The target was the molybdopterin synthase catalytic subunit from Acinetobacter.

Target sequence: MNQNKTQLKQFKRVQNNPLLQEFFDDIQSFPECGGIAVFMGTVRNHHNGKQVKSLQYTAYVPLAEKLIRQIEIEVQKKFGVSYIRVVHRVGLLEIGEMAIIAICYAPHRKEAFAACEEAVERVKHEAPIWKLEFYMDGSSQHVEGCCIRTD

Starting nanobody, numbered sequentially along the chain: QVQLQESGGGLVQAGGSLRLSCAASGRTFRIEYMGWFRQAPGKEREFVAAVDLEDDSTYYADSVKGRFTISRDNAKNTVFLQMNSLKPEDTAVYYCAGSFRLLIDFNPEKYNYWGKGTQVTVSS

Here is the predicted structure of the unmutated complex.
């Protein structure tokens, strides 16, 4: 008996599996749309003058899942787009691996780009996802999202 | 690569009950909501009921409210439609459907995945 069956609640907005191919399998499912916008955030080889070796992302997953979904709903309504999804990877990532993807289907390109941009910005600022950078010199540093700097 | 399989259809007398099941398999992690549509001969496919898989909210067509209940099992890979107080006008092929879009919609064009259907026949 196989107990590792598929689950109906299986779409994860926060996951440690590699991203990408699922988001492009259903392009024909949106005949009302003429615009698709995609953002892919990847691990860079440097930050603040240091050479990056790898990144560790961690998350408070239950809250991150809820907040990302709420952002998607609000952005979908605000821009009138047909589909928006943001997925953030967690775990240890190497240089060039994809940490975040956002995809938006909309009637036209203007709202697709706007919705995609706002969804990504809100996820990076609002979701409880933290980044630990490991550098080639052996040091490490926790890095907040670009806009969670306070005061 | 999502597959949906209905079961539980059949012949029942008016006033009776049936319970439909829909088993989902494959890449089900993308499904945001699942529901049931029905199609009588010569008519368009019409919405019956749906459940949001994230928050379990449910929606029903006016014609079935109070008589039909949509639910899902604890393993969350099967969705059910409990049909009580069945009427001859409920006779149709019932289709399970799933969507990866946000927010439940009554339009069948918004559903991405479809089962093959199961016949429900309600005799007078």
């Amino acid at each position: 008996m196989n107990q590792n069956k598929t689950q109906l609640k299986q779409f994860k907005r926060v996951q440690n599996n590699p991203l990408l191919q699922e988001f492009f399998d259903d392009i024909q499912s949106f005949p009302e749309c003429g615009g698709i916008a995609v953002f892919m955030g990847t691990v860079r080889n440097h930050h603040n003058g240091k050479q990056v070796k790898s990144l560790q992302y961690t998350a408070y997953v239950p809250l991150a899942e809820k907040l990302i979904r709420q952002i998607e709903i609000e952005v979908q309504k605000k821009f009138g787009v047909s589909y928006i999804r943001v997925v953030h990877r967690v775990g240890l990532l190497e240089i060039g691996e994809m940490a975040i993807i956002a995809i938006c289907y909309a009637p036209h390109r203007k709202e697709a780009f706007a919705a995609c941009e706002e969804a990504v910005e809100r996820v990076k600022h609002e979701a409880p996802i933290w980044k630990l950078e490991f550098y080639m010199d052996g040091s490490s540093q926790h890095v907040e999202g670009c806009c969670i700097r306070t005061d | 690569q999502v597959q949906l399989q209905e079961s539980g259809g059949g012949l029942v007398q008016a006033g009776g009950s049936l319970r439909l099941s829909c088993a989902a398999s494959g890449r089900t992690f993308r499904i945001e909501y699942m529901g049931w549509f029905r199609q009588a001969p010569g008519k368009e496919r019409e919405f019956v009921a749906a459940v949001d898989l994230e928050d379990d909210s449910t929606y029903y067509a006016d014609s079935v409210k109070g008589r039909f209940t949509i639910s899902r099992d604890n393993a969350k890979n099967t969705v059910f439609l409990q049909m009580n107080s069945l009427k001859p006008e409920d006779t149709a092929v019932y289709y399970c459907a799933g969507s990866f879009r946000l927010l439940i919609d009554f339009n069948p064009e918004k559903y991405n995945y479809w089962g093959k259907g199961t016949q429900v026949t309600v005799s007078s």

All structures and binding effects here were computed, not measured.

## Mutant 1: T28L

When the binder underwent T28L, the complex was predicted to form far more readily, and the edit was kept. In CDR1, Thr28 had hydrogen-bonded to the backbone of target Gln7. Leu28 instead packed against target Thr6 and Leu8, and both it and binder Phe29 gained backbone hydrogen bonds with target Lys5. The nonpolar side chain probably helped seat the target's N-terminal stretch along CDR1.

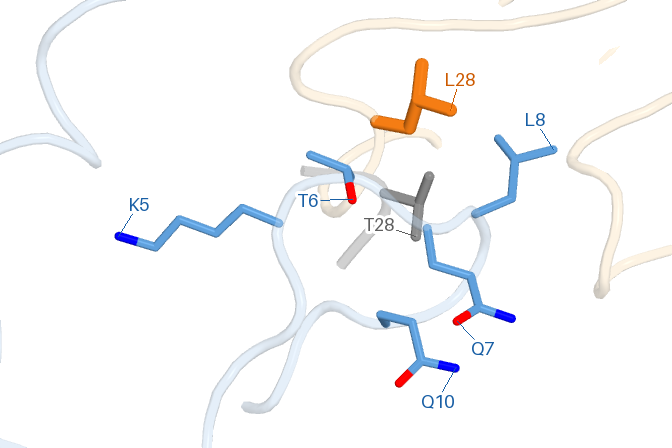
T28L near target Lys5, Thr6, Gln7 and Leu8, with the old side chain gray, the new one orange and target residues blue. Each close-up shows one of several predicted models, with close polar atoms joined by dashes; the discussion ignores those that don't recur across predictions.

## Mutant 2: L28N

L28N was predicted to bind far more loosely than the best design so far. No reliable pose emerged, so the new contacts were unknown. Asparagine is about leucine's size but polar, and presumably made a poor partner for target Leu8.

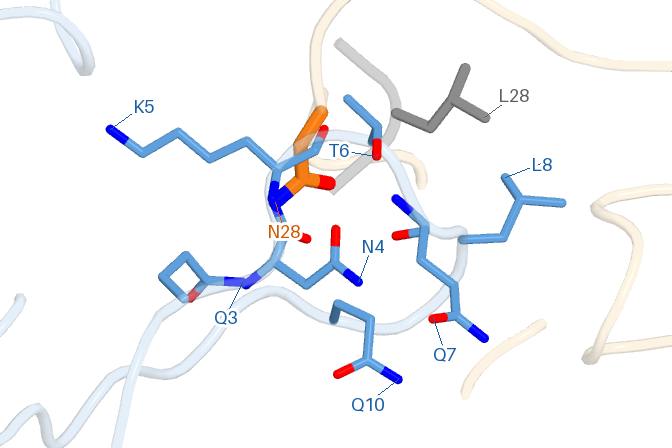
L28N overlaid on the earlier pose, near target Lys5, Thr6 and Leu8.

## Mutant 3: F29D

With F29D, the binder's predicted hold loosened greatly. Phe29 had rested against target Gln3, Lys5, Gln10 and Phe11. Aspartate retained only the Lys5 contacts and lost the backbone hydrogen bond to Phe11, suggesting that a short, charged group could not replace the ring's broad surface.

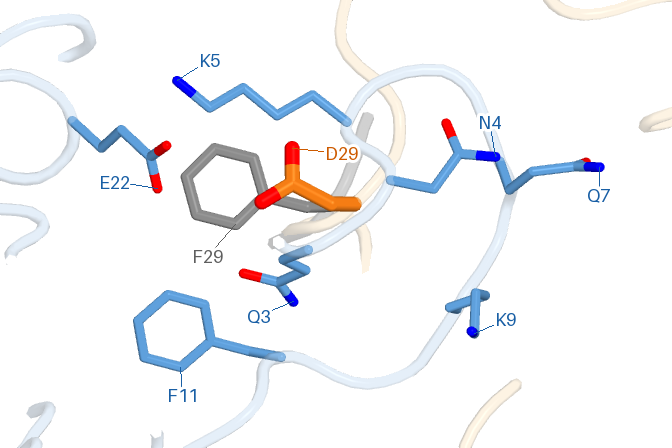
F29D near target Gln3, Lys5 and Phe11.

## Mutant 4: L28T+R30S+Y33F

After L28T+R30S+Y33F, the complex was expected to form far less readily, and the binder could not be placed with confidence. The edits removed the useful Leu28 side chain, the arginine that paired with target Asp26, and the hydroxyl of binder Tyr33. Undoing T28L probably hurt, but the effects could not be separated.

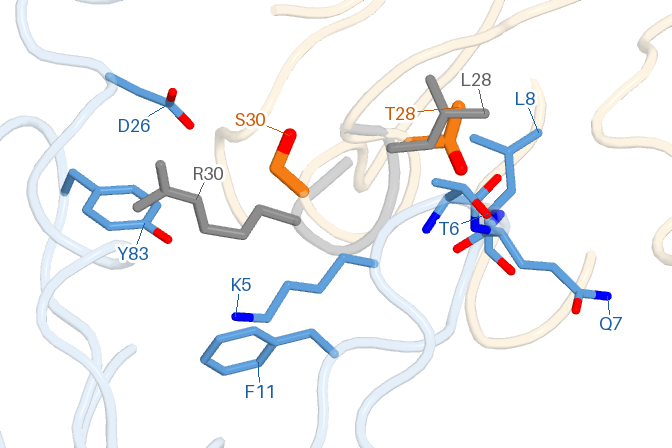
L28T and R30S overlaid on the earlier pose, near target Leu8, Phe11 and Asp26.

## Mutant 5: F100L

F100L was modelled as tighter than the best design so far and was carried forward. In CDR3, Phe100 had touched target Asp26, Ser29, Phe30 and Tyr83. Leucine kept the aromatic partners and the backbone hydrogen bond to target Arg85, while giving up the polar pair in this model. The smaller side chain may simply have fitted more comfortably.

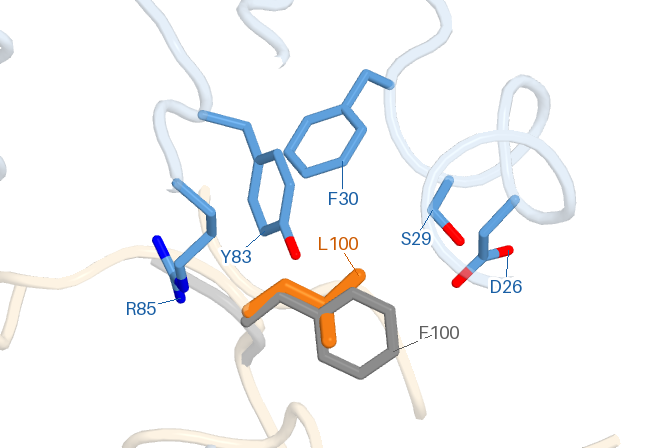
F100L near target Asp26, Ser29, Phe30, Tyr83 and Arg85.

## Mutant 6: L28W

With L28W, the computed hold weakened sharply. Tryptophan lay along target Thr6 through Lys9, but binder residues 28 and 29 both lost their backbone hydrogen bonds with target Lys5. The bulky ring apparently disturbed the backbone pairing that leucine allowed.

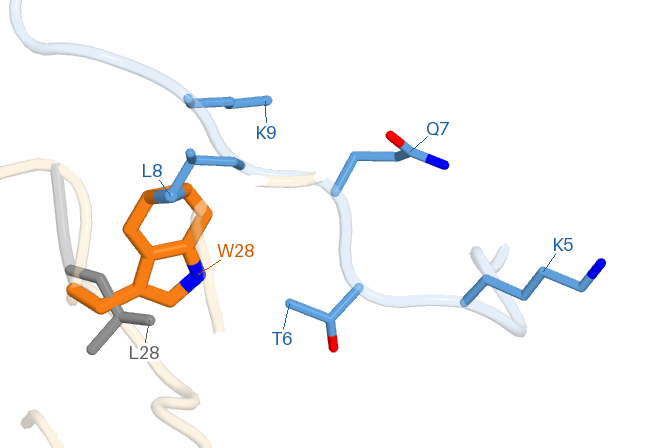
L28W beside target Lys5 through Lys9.

## Mutant 7: R30M

Once the binder carried R30M, the complex was predicted to form more readily, so the edit stayed. Arg30 had made a salt bridge with target Asp26 and a hydrogen bond to the backbone of target Glu22. Methionine gave these up and nestled against target Phe11, Glu22 and Phe23, while binder Phe29 reached target Leu19. A flexible nonpolar chain plausibly suited this aromatic patch better than a charge.

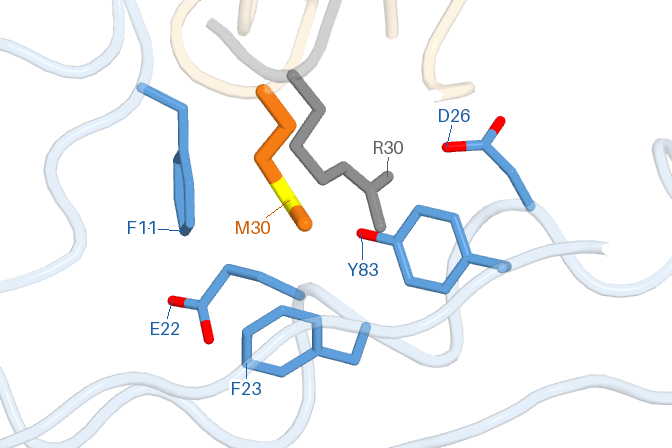
R30M near target Phe11, Glu22, Phe23 and Asp26.

## Mutant 8: F29E+L102A+L103F

F29E+L102A+L103F came out far looser in the prediction than the best design so far, with no dependable pose. Binder Phe29 had been extensively packed, Leu102 had contacted target Glu72, Ile73, Gln76 and Arg85, and Leu103 had also touched Ile73. Disrupting packing in both CDR1 and CDR3 was a plausible cause, though no single edit could be blamed.

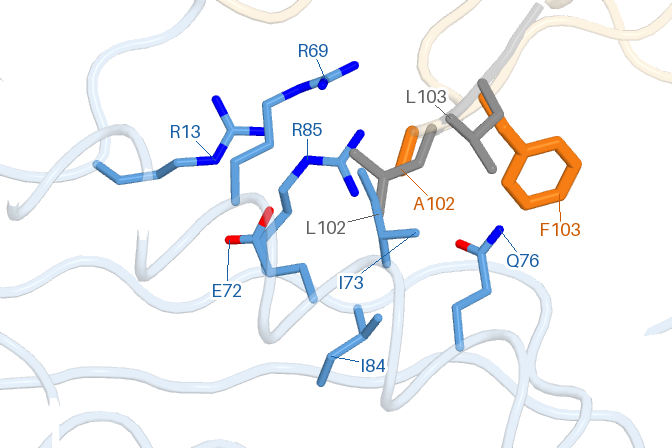
L102A and L103F overlaid on the earlier pose, near target Glu72, Ile73, Gln76 and Arg85.

## Mutant 9: Y33F

With Y33F, the modelled hold loosened. Neither side chain made a consistent target contact. Elsewhere, some contacts appeared and others vanished, including that of binder Leu102 with target Gln76. The hydroxyl may have supported the binder's loop shape, but the contacts gave no clear explanation.

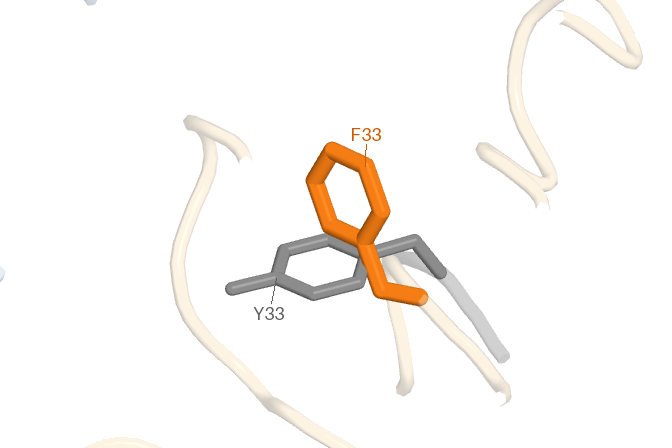
Y33F, with no target residue close enough to draw.

## Mutant 10: Y113L

When the binder underwent Y113L, the complex was expected to form much less readily. Tyr113 in CDR3 had both leaned on target Asp26 and hydrogen-bonded to it. Leucine, shorter and without a side-chain donor, made no lasting contact.

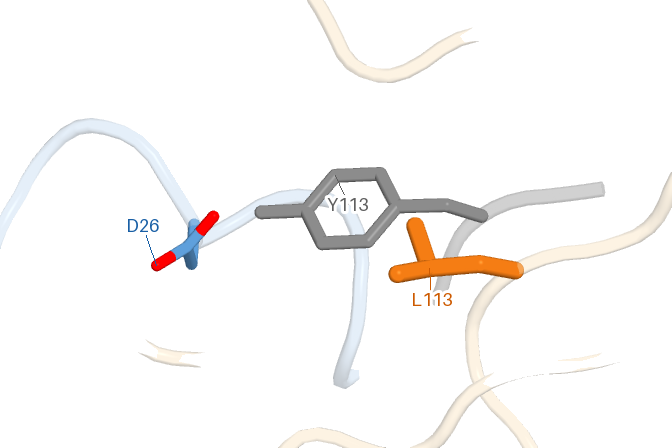
Y113L near target Asp26.

## Mutant 11: F29L

F29L was predicted to be much looser than the best design so far. Leucine preserved contact with target Lys5 and Phe11 but lost Gln3, Leu19 and Glu22. Together with F29D, this suggested that the site needed the ring's size and shape as well as its nonpolar character.

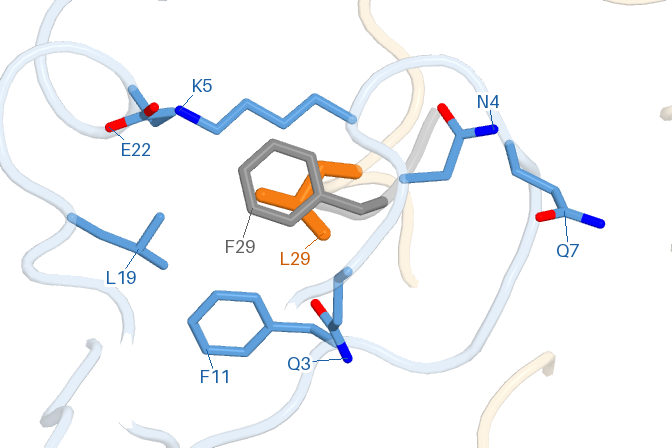
F29L near target Lys5, Phe11, Leu19 and Glu22.

## Mutant 12: Y113N

With Y113N, the predicted hold slackened greatly. Asparagine can donate a hydrogen bond, yet it lost target Asp26 just as leucine had. The position probably depended on tyrosine's reach, with the ring carrying the hydroxyl out to its partner.

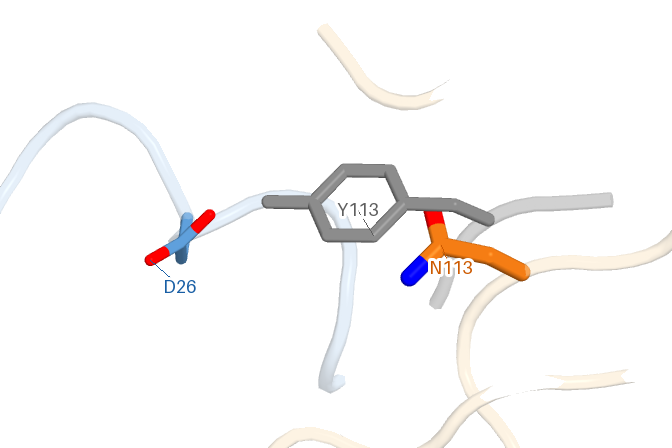
Y113N near target Asp26.

## Mutant 13: L103E

After L103E, the complex was computed to form less readily. Glutamate still touched target Ile73 and added a salt bridge with target Lys77. The new ion pair may not have repaid the cost of partly stripping water from a charge beside a nonpolar side chain.

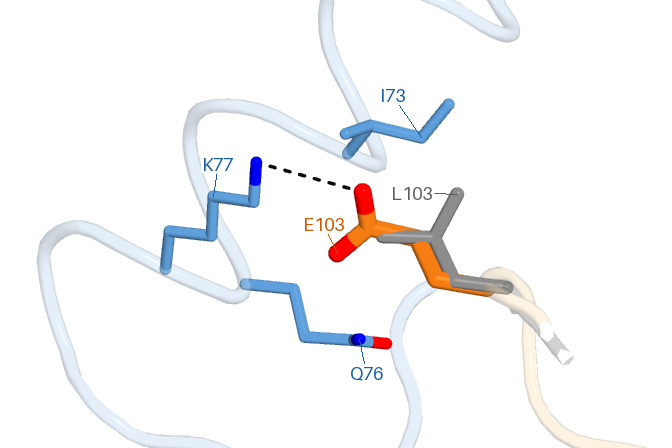
L103E near target Ile73, Gln76 and Lys77.

## Mutant 14: R27K+E54W+N107S

R27K+E54W+N107S was predicted to bind more tightly than the best design so far, and all three edits were kept. In CDR2, Trp54 gave up glutamate's salt bridge with target Arg69 but still lay against it, extended to Glu65 and Lys66 on the same helix, and gained a backbone hydrogen bond to target Gln10. Binder Lys27 formed salt bridges with target Asp25 and Asp26, where arginine had bridged only Asp25. Binder residue 107 had no stable contact before or after. This mutant alone could not assign the credit.

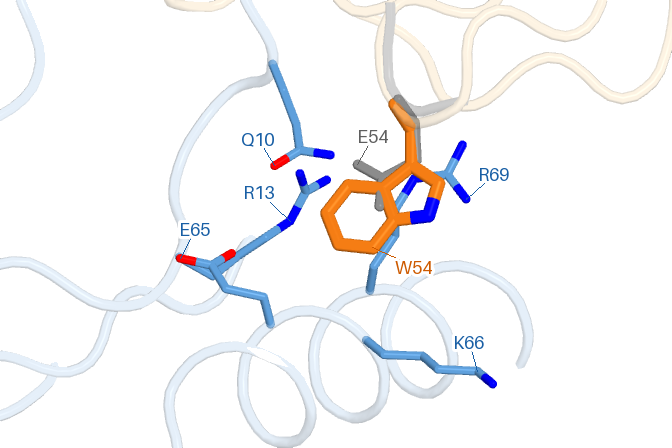
E54W near target Gln10, Glu65, Lys66 and Arg69.

## Mutant 15: W54E

With W54E, the computed hold loosened, so Trp54 stayed. Glutamate touched only target Arg69, losing Gln10, Glu65 and Lys66. This reversal isolated a contribution from tryptophan, probably through its broad ring covering the aliphatic parts of those long side chains.

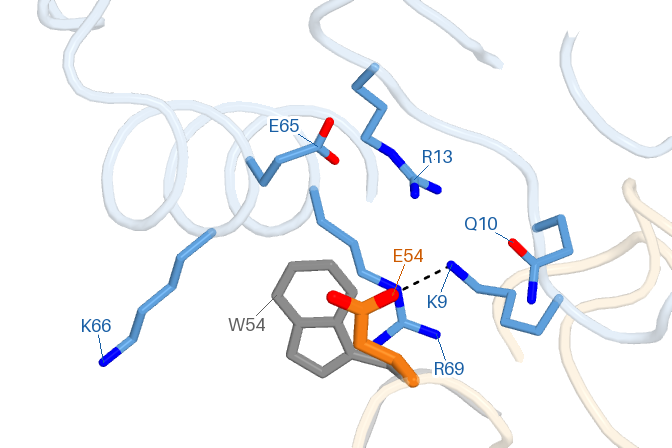
W54E near target Gln10, Glu65, Lys66 and Arg69.

## Mutant 16: N112G

When the binder underwent N112G, the complex was predicted to form about as readily, and the edit was not adopted. Asn112 had rested on target Ser29, which glycine only grazed, so that contact seemed to matter little.

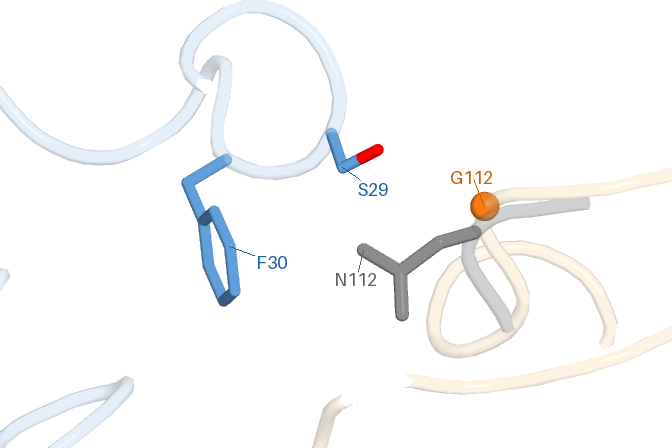
N112G near target Ser29 and Phe30.

## What the predictions favored

The overall best was mutant 14, carrying R27K+T28L+R30M+E54W+F100L+N107S. It was predicted to bind far better than the starting nanobody, with a confidently modelled interface.

Final sequence: QVQLQESGGGLVQAGGSLRLSCAASGKLFMIEYMGWFRQAPGKEREFVAAVDLWDDSTYYADSVKGRFTISRDNAKNTVFLQMNSLKPEDTAVYYCAGSLRLLIDFSPEKYNYWGKGTQVTVSS

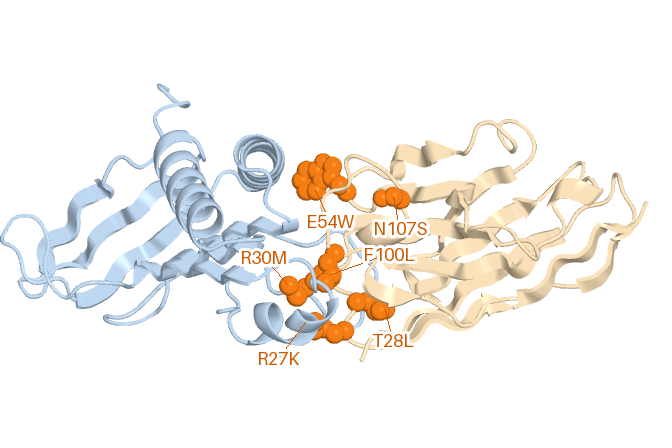
The final complex, with the target pale blue, the binder pale orange and side chains that differ from the start as orange spheres.

The predictions favored a nonpolar run in the binder's CDR1: Leu28 against target Thr6 through Leu8, Phe29 against Phe11 and Leu19, and Met30 against Phe11 and Phe23, with backbone pairing to target Lys5. They also favored a broad ring at binder position 54 against the target helix, leucine at 100 beside target Phe30, and tyrosine at 113 reaching target Asp26. Binder Leu102 and the salt bridges from binder Lys27, Glu32, Asp52 and Arg101 also belonged to the interface, but were never tested individually.

The changes to avoid in the binder were polar or oversized residues at 28, loss of the ring at 29, shorter side chains at 113, a negative charge at 103, and removal of the Tyr33 hydroxyl. At positions 30, 54 and 103, well-fitted nonpolar packing was predicted to serve better than a salt bridge.